# Editing a minibinder against a nucleotidyltransferase family protein

The target is a nucleotidyltransferase family protein from an Elusimicrobiota bacterium.

Target sequence: MKIEKDFEDLIILLNKNGVKYCIVGGFAVIFYTIPRYTGDMDILVESSLENVNKTIQALKEFGIPTHGISAKDMVWEGKIIEIGRPPVMLHIMTKIDGVKSGEVWENIVKAKYGKTKAFFIGLEELINNKKICSLKSKRMNKIQDAFDLKLLQKLKKKNKK

Starting binder sequence: MIPKRKRKFYAVVDVKNGNIVWKIYPGEVSEEELIARLERSKEKAKKRLDPEEYERLSRYADEILEDYRRQNQ

Here is the predicted structure of the unmutated complex.
């Protein structure tokens, strides 16, 4: 997969500001399984006012106008930030389906994005998320989610034995 | 800390799947286009969100426009 400079630069700023986060979604699937195309990076941040304020500070340092972004509403209401345009987009969120908030942070995996330290959602949490996504997704995304789930489940069975 | 490259973004708010979302776009936008986008988002919110959420989106939109004007004087 091509390393997007803007994604790596944002990860550097998240790390600099001490943000508790993990990469989820398609990039996490690629991390565990096999390369495939995805243009979107999905970032889950820990849902506390302190951590979300650090996240907003990192976005400000990245060059994003953040005055109208409410940390409170990200934490309590789960409001989402979308950055960019297709085919290269980044989403920042505090909640995803199928994952309990406390447990996800105990199982994150330290790795790299490009040359930069990055954190990824754990395998079990990703499987649980994809199970729910495969049930809720619209037709085109449903096929991809089901395929991703199948690969992740196959990997899990292999690691047990 | 300042990013290595000067990046320009503009922000709007929008309604997506019954929720408020901040959408951040690379590049620049004219004040006229920004106002038009924010007014469309307010119209969506009035139709699709409860009154408390509509007021919240309207406040975010006003803050975005105010911040835009401050930065562009």
């Amino acid at each position: 997969m091509k390393i997007e400079k803007d994604f790596e630069d944002l990860i550097i700023l998240l790390n600099k500001n001490g943000v508790k986060y993990c990469i989820v979604g398609g990039f996490a699937v690629i991390f565990y399984t096999i390369p495939r195309y995805t243009g979107d990076m999905d970032i889950l941040v820990e849902s506390s006012l302190e951590n979300v304020n650090k996240t907003i500070q990192a976005l400000k340092e990245f060059g994003i106008p953040t005055h109208g972004i409410s940390a409170k509403d990200m934490v309590w209401e789960g409001k989402i930030i979308e950055i960019g345009r297709p085919p290269v987009m980044l989403h920042i969120m505090t909640k995803i389906d199928g994952v309990k908030s406390g447990e996800v942070w105990e199982n994150i995996v330290k790795a790299k994005y490009g040359k930069t330290k990055a954190f990824f959602i754990g395998l079990e949490e990703l499987i649980n998320n994809k199970k729910i996504c495969s049930l809720k997704s619209k037709r085109m995304n449903k096929i991809q989610d089901a395929f991703d789930l199948k690969l992740l489940q196959k990997l899990k069975k292999k690691n047990k034995k | 800390m300042i990013p290595k490259r000067k990046r320009k973004f503009y922000a709007v708010v929008d309604v997506k799947n019954g929720n408020i979302v901040w959408k951040i776009y690379p590049g620049e936008v004219s004040e006229e286009e920004l106002i038009a986008r924010l007014e469309r988002s307010k119209e969506k919110a009035k139709k699709r969100l409860d009154p408390e959420e509509y007021e919240r989106l309207s406040r975010y939109a006003d803050e975005i426009l105010e911040d835009y004007r401050r930065q562009n004087q």

All structures and binding effects here are computed predictions, not measurements.

## Round 1: V to S at position 12

Is complex formation favoured or disfavoured by V to S at position 12?

Favoured, the prediction says, and this variant becomes the parent sequence. Neither residue, in the binder's first strand, keeps steady contact with the target. Binder K23 gains a salt bridge to target E82, but the contacts do not show how the edit brings this about.

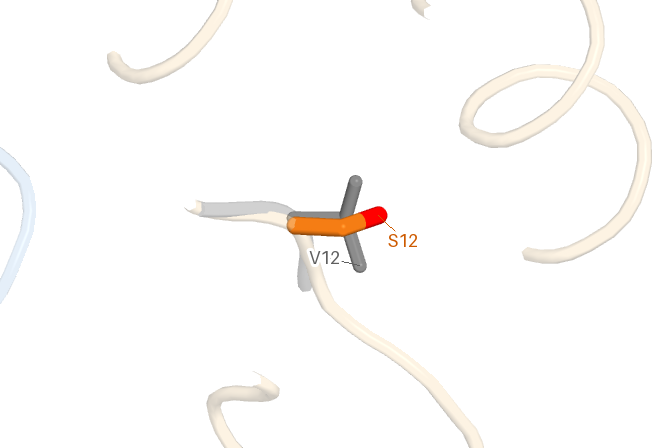
V to S at position 12, with the old side chain gray and the new orange; target residues, blue in close-ups, are too distant to appear here. Throughout, dashed lines are the polar contacts of just the one model drawn; some don't hold up in repeat predictions, and the text doesn't count them.

## Round 2: A to P at position 11

Would the binder lose grip with A to P at position 11?

Yes, its predicted grip loosens, so the parent sequence stays. Proline rests against target P65, which alanine only grazes, but binder W22 loses its hydrogen bond to the target's G68 backbone. Proline lacks a backbone NH and may distort the first strand.

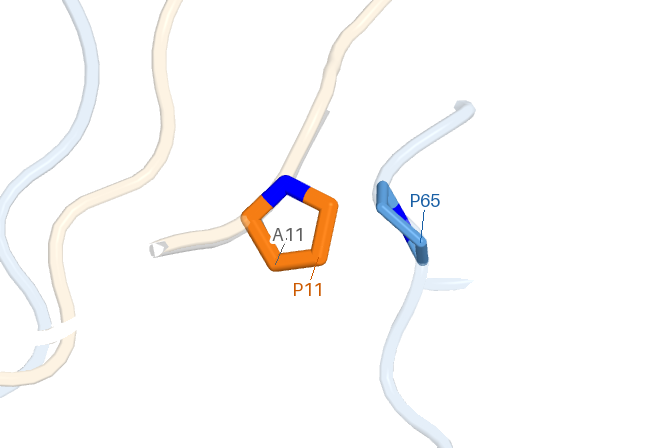
A to P at position 11, beside target P65.

## Round 3: P to L at position 3

How does P to L at position 3 alter the interaction?

It leaves the modelled interaction essentially unaltered and is not kept. Neither side chain at this loop position engages the target steadily.

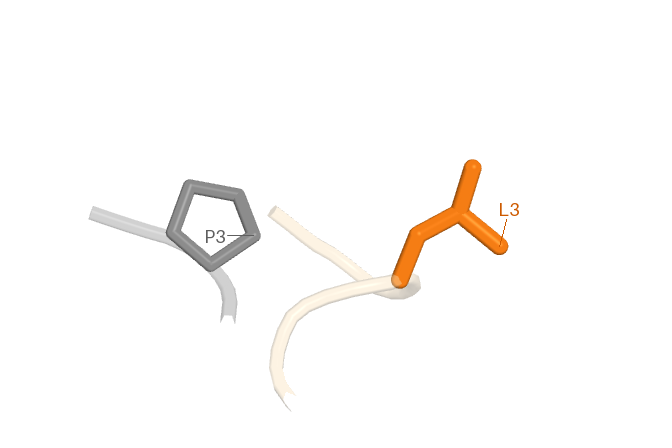
P to L at position 3, with the old binder overlaid on the new pose and no target residue nearby.

## Round 4: Y to M at position 10

Would I regret ordering Y to M at position 10?

Probably; predicted binding gets worse, and the edit is dropped. This first-strand tyrosine hydrogen-bonds to target R85, whereas methionine only brushes target P65. The missing hydroxyl is a plausible cause.

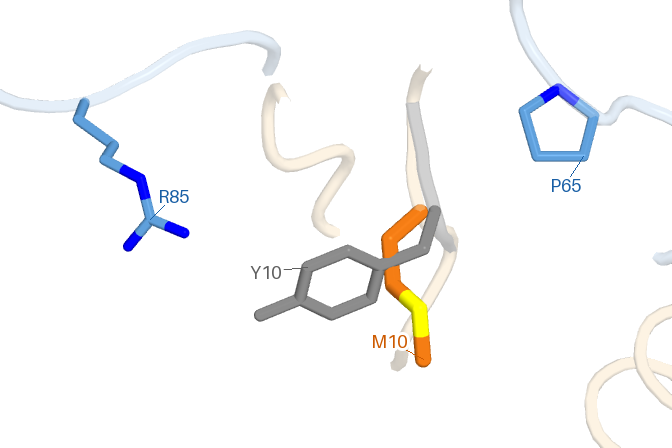
Y to M at position 10, with target P65 and R85.

## Round 5: R to L at position 7, E to D at 53, Y to A at 60

Does this variant bind more tightly than the parent sequence?

No; predicted binding is far weaker, and it is set aside. Leucine in the loop forfeits arginine's salt bridges to target D6 and D9. In the second helix, the shorter aspartate loses the bridge to target K79, and alanine loses the hydrogen bond to target D73. Any of these losses could contribute.

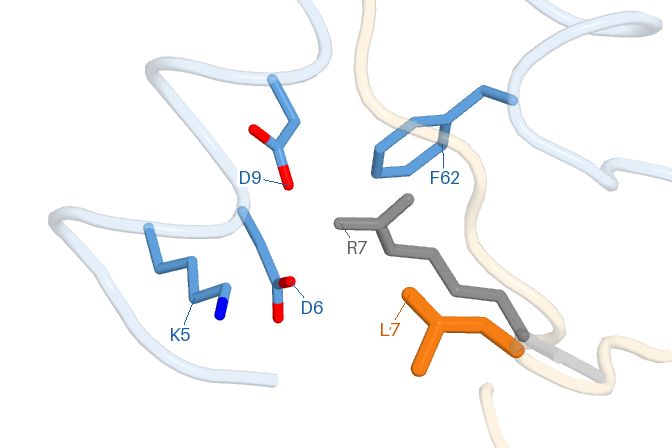
R to L at position 7, with target K5, D6, D9 and F62.

## Round 6: V to Y at position 21, E to W at 53, Y to K at 60

How do these edits change binding?

They sharply erode predicted binding and are discarded. The new tyrosine lies against target I80, but tryptophan gives up the salt bridge to target K79. Lysine replaces ring packing and a hydrogen bond at target D73 with a salt bridge. The gains apparently fall short of the losses.

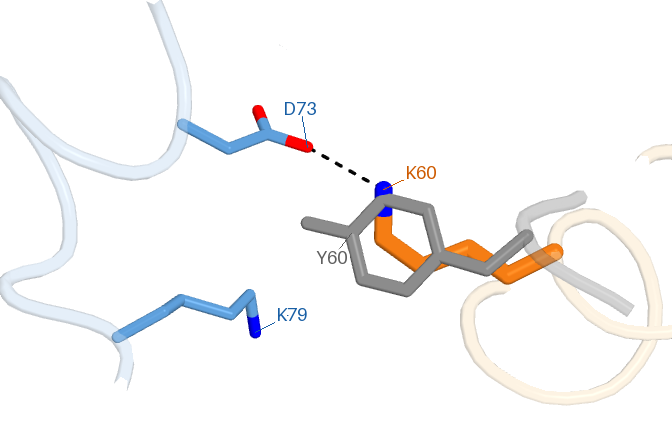
Y to K at position 60, with target D73 and K79.

## Round 7: P to L at position 3, K to R at 23, D to G at 67

Do these edits favour or disfavour complex formation?

They are predicted to favour it, and all three enter the parent sequence. In the second strand, arginine keeps lysine's salt bridge to target E82, while also reaching target M89 and hydrogen-bonding to the target's G84 backbone. Glycine eases away from target H67, and leucine skims target L13 and E61. Arginine's broad guanidinium group is a plausible contributor, though it is not tested alone.

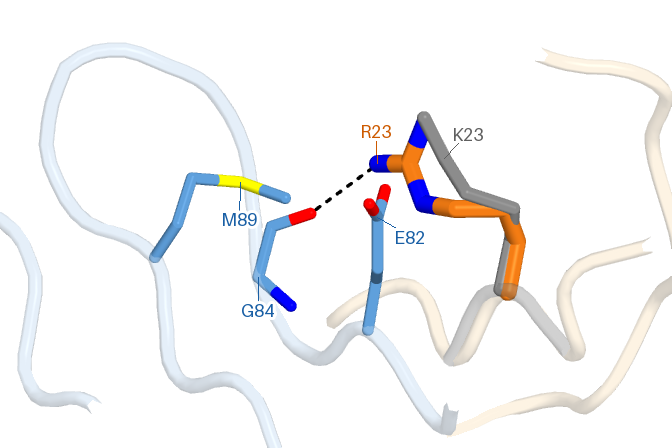
K to R at position 23, with target E82, G84 and M89.

## Round 8: Y to R at position 60

If the variant with Y to R at position 60 were made, would it lose grip?

Yes, its computed grip loosens greatly, so tyrosine stays. Arginine forms a salt bridge with target D73 but brings positive charge near target K79, and binder I20 loses contact with that lysine. Tyrosine may suit this mixed-charge patch because it hydrogen-bonds without adding charge.

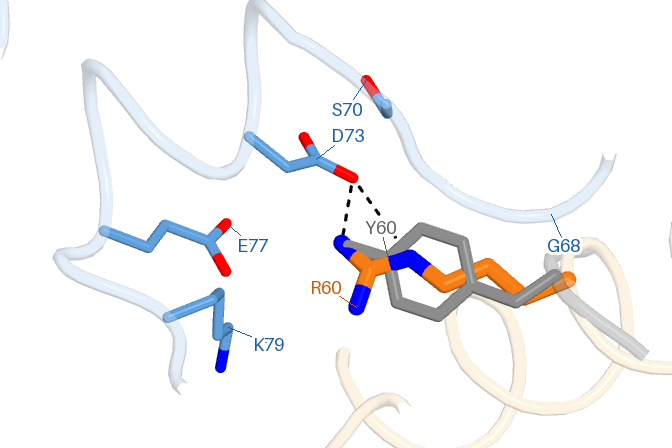
Y to R at position 60, with target residues including D73, E77 and K79.

## Round 9: I to S at position 24, E to K at 53, Y to W at 60

How do these substitutions alter the interaction?

The predicted interaction is greatly diminished, and none is kept. Serine retains isoleucine's contacts but puts a polar group against the target's hydrophobic I64 and I83. Lysine loses the salt bridge to target K79. Tryptophan still hydrogen-bonds to target D73, yet its bulk may disturb binder W22, which loses its hydrogen bond to target G68 and its packing against target S70 and M74.

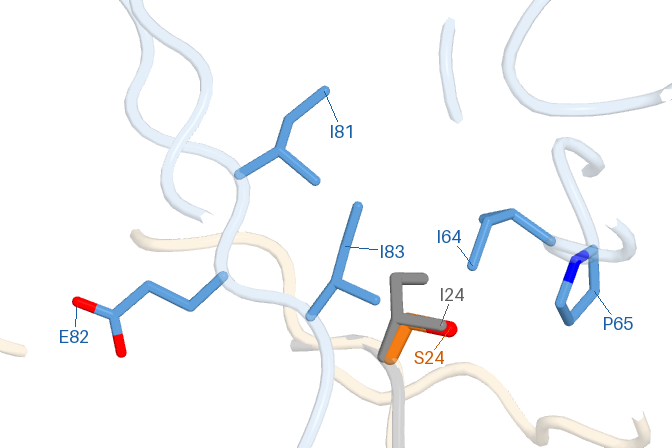
I to S at position 24, with target residues including I64 and I83.

## Round 10: R to N at position 7, W to L at 22, G to D at 67

Is this combination something I'd regret ordering?

Probably; predicted binding gets far worse, and the parent sequence stands. Leucine preserves the second strand's backbone pairing but gives up tryptophan's contacts with target G68, S70, M74 and K79. Asparagine loses the salt bridges to target D6 and D9. Aspartate's renewed contact with target H67 seems little compensation.

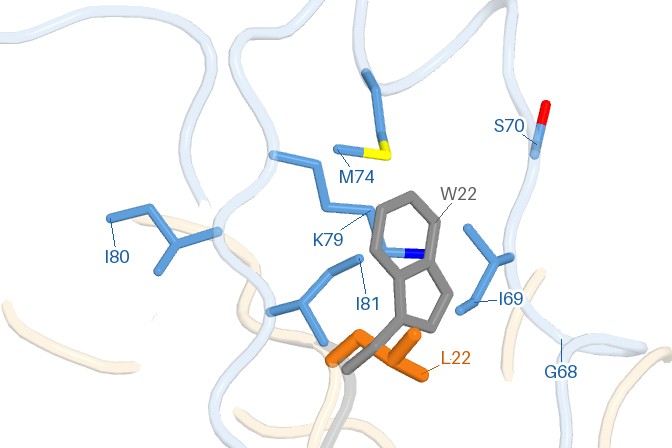
W to L at position 22, with target residues including G68, S70, M74 and I81.

## Round 11: R to A at position 7, N to Y at 17, Y to L at 68

Is this variant a tighter binder than the parent sequence?

No; binding is expected to be far weaker, and the edits are dropped. No reliable bound structure emerges, so the new contacts are unknown. Beforehand, only binder R7 of the three has substantial target contacts, making its salt bridges to target D6 and D9 a plausible loss.

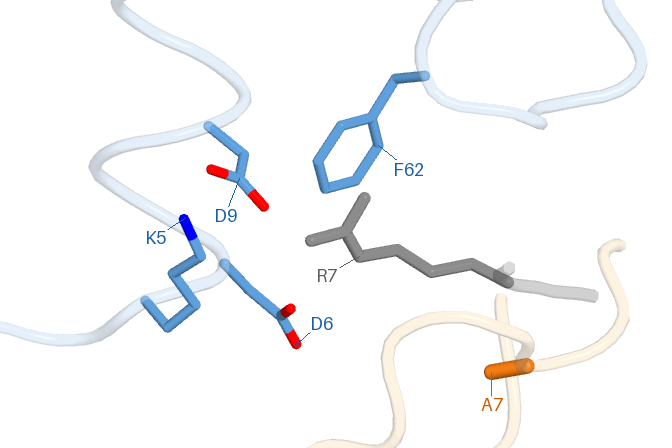
R to A at position 7, overlaid on the earlier pose, with target K5, D6, D9 and F62.

## Round 12: V to F at position 21, P to Q at 26, I to S at 64

Briefly, what do these edits do to binding?

They severely erode predicted binding, so the parent sequence remains. There, binder V21 meets target E82, binder P26 meets target G84 and R85, and binder I64 only grazes the target. The variant cannot be placed with confidence, leaving the cause unresolved.

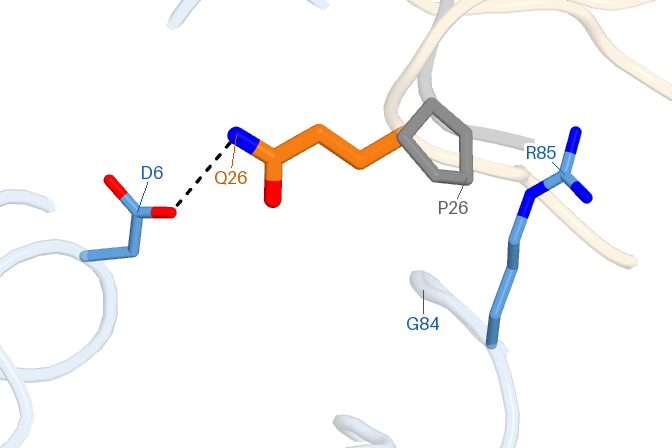
P to Q at position 26, with target D6, G84 and R85.

## Round 13: R to N at position 56

Is complex formation favoured or disfavoured by R to N at position 56?

Neither; predicted formation is about the same, and arginine stays. Asparagine gives up salt bridges to target D73 and E77, but also removes a positive charge near target K79. These effects may cancel, or the bridges may contribute little.

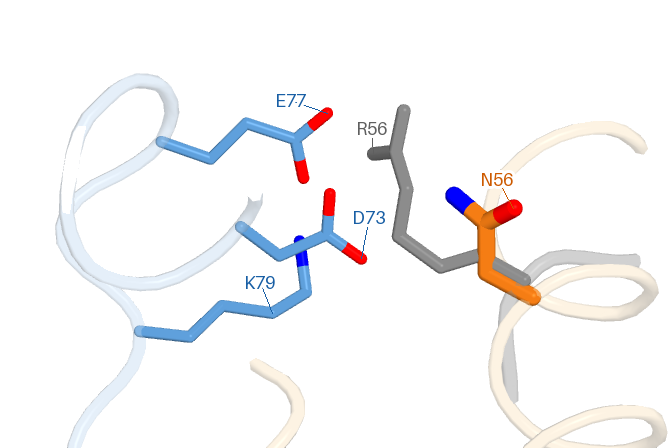
R to N at position 56, with target D73, E77 and K79.

## Round 14: F to I at position 9, I to A at 24, R to K at 56

Would this variant lose grip on the target?

No, its modelled grip stays about the same, though it is not adopted. Isoleucine still covers target F62, G63 and I64, alanine still meets target I64 and I83, and lysine keeps the salt bridge to target E77. Preserving each position's chemical character may be enough here.

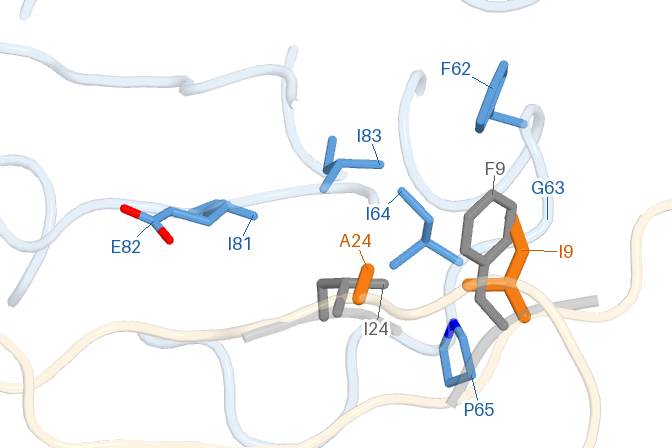
I to A at position 24 and F to I at position 9, with target residues including F62, I64 and I83.

## Round 15: D to S at position 14, R to K at 23, G to D at 67

What do these substitutions do to the interaction?

The computed interaction is diminished, and they are not kept. Binder position 14 has no steady target contact either way. Lysine holds the salt bridge to target E82 but loses target M89 and G84, while aspartate returns to target H67. Undoing these two earlier edits suggests that at least one matters, although the serine could also contribute.

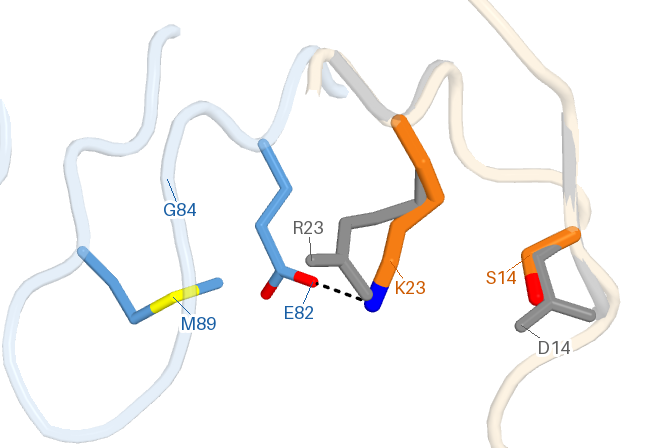
R to K at position 23 and D to S at position 14, with target E82, G84 and M89.

## Round 16: I to V at position 24, E to N at 53, Y to K at 68

Would I regret ordering this set, binding-wise?

Probably; expected binding gets far worse, so the parent sequence is retained. Valine keeps isoleucine's contacts, but neutral asparagine loses the salt bridge to target K79. Binder position 68 has no steady target contact, so any effect there may act through the binder's fold.

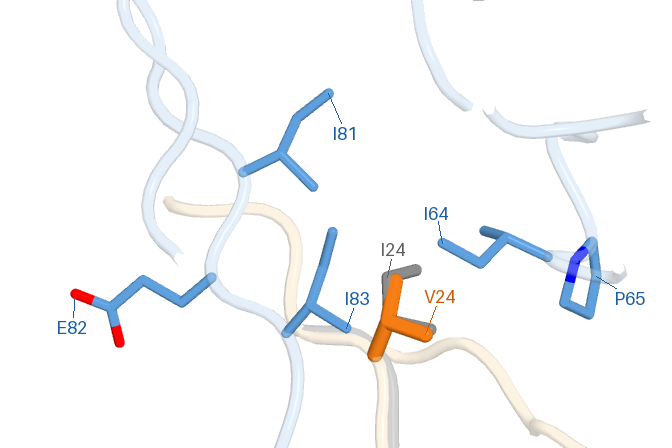
I to V at position 24, with target residues including I64, E82 and I83.

## Round 17: I to Y at position 24, Y to F at 25, Y to F at 54

Does this variant bind more tightly than the parent sequence?

No; predicted binding is weaker, and it is set aside. The new tyrosine additionally reaches target P65, I69 and I81, but binder W22 and E63 stop packing against target G68, perhaps through crowding. Binder F25 still lies against target R85, and position 54 makes no steady contact.

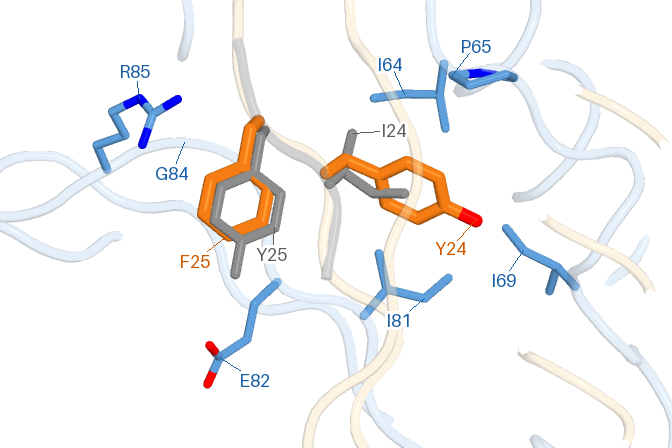
I to Y at position 24 and Y to F at position 25, with target residues including I64, I69, I81 and R85.

## What does this target want from a binder?

The best design comes from round 7 and is predicted to bind far better than the start. It carries P to L at position 3, V to S at 12, K to R at 23 and D to G at 67.

Final sequence: MILKRKRKFYASVDVKNGNIVWRIYPGEVSEEELIARLERSKEKAKKRLDPEEYERLSRYADEILEGYRRQNQ

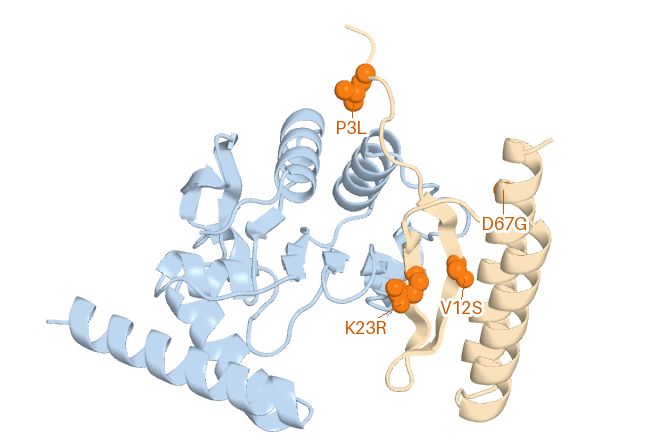
The final complex, with the target pale blue, the binder pale orange and side chains that differ from the start as orange spheres.

The predictions favour a binder strand whose W22 and I24 pair with the backbone of target I80, E82 and G84. Along it, they favour a broad tryptophan at 22, arginine at 23 and a modest nonpolar side chain at 24, supported by a hydrophobic residue at 9. Serine is preferred to valine at 12, apparently for indirect reasons.

Around that strand, the clearest preferences are tyrosine at 60, facing target D73, and tyrosine over methionine at 10. Arginine at 7, for target D6 and D9, and glutamate at 53, for target K79, also appear valuable, though neither is edited alone. Position 56 is more forgiving.

The predictions argue against proline at 11 and positive charge at 60, and more tentatively against polar or bulky residues at 24. An added contact or salt bridge does not by itself improve predicted binding.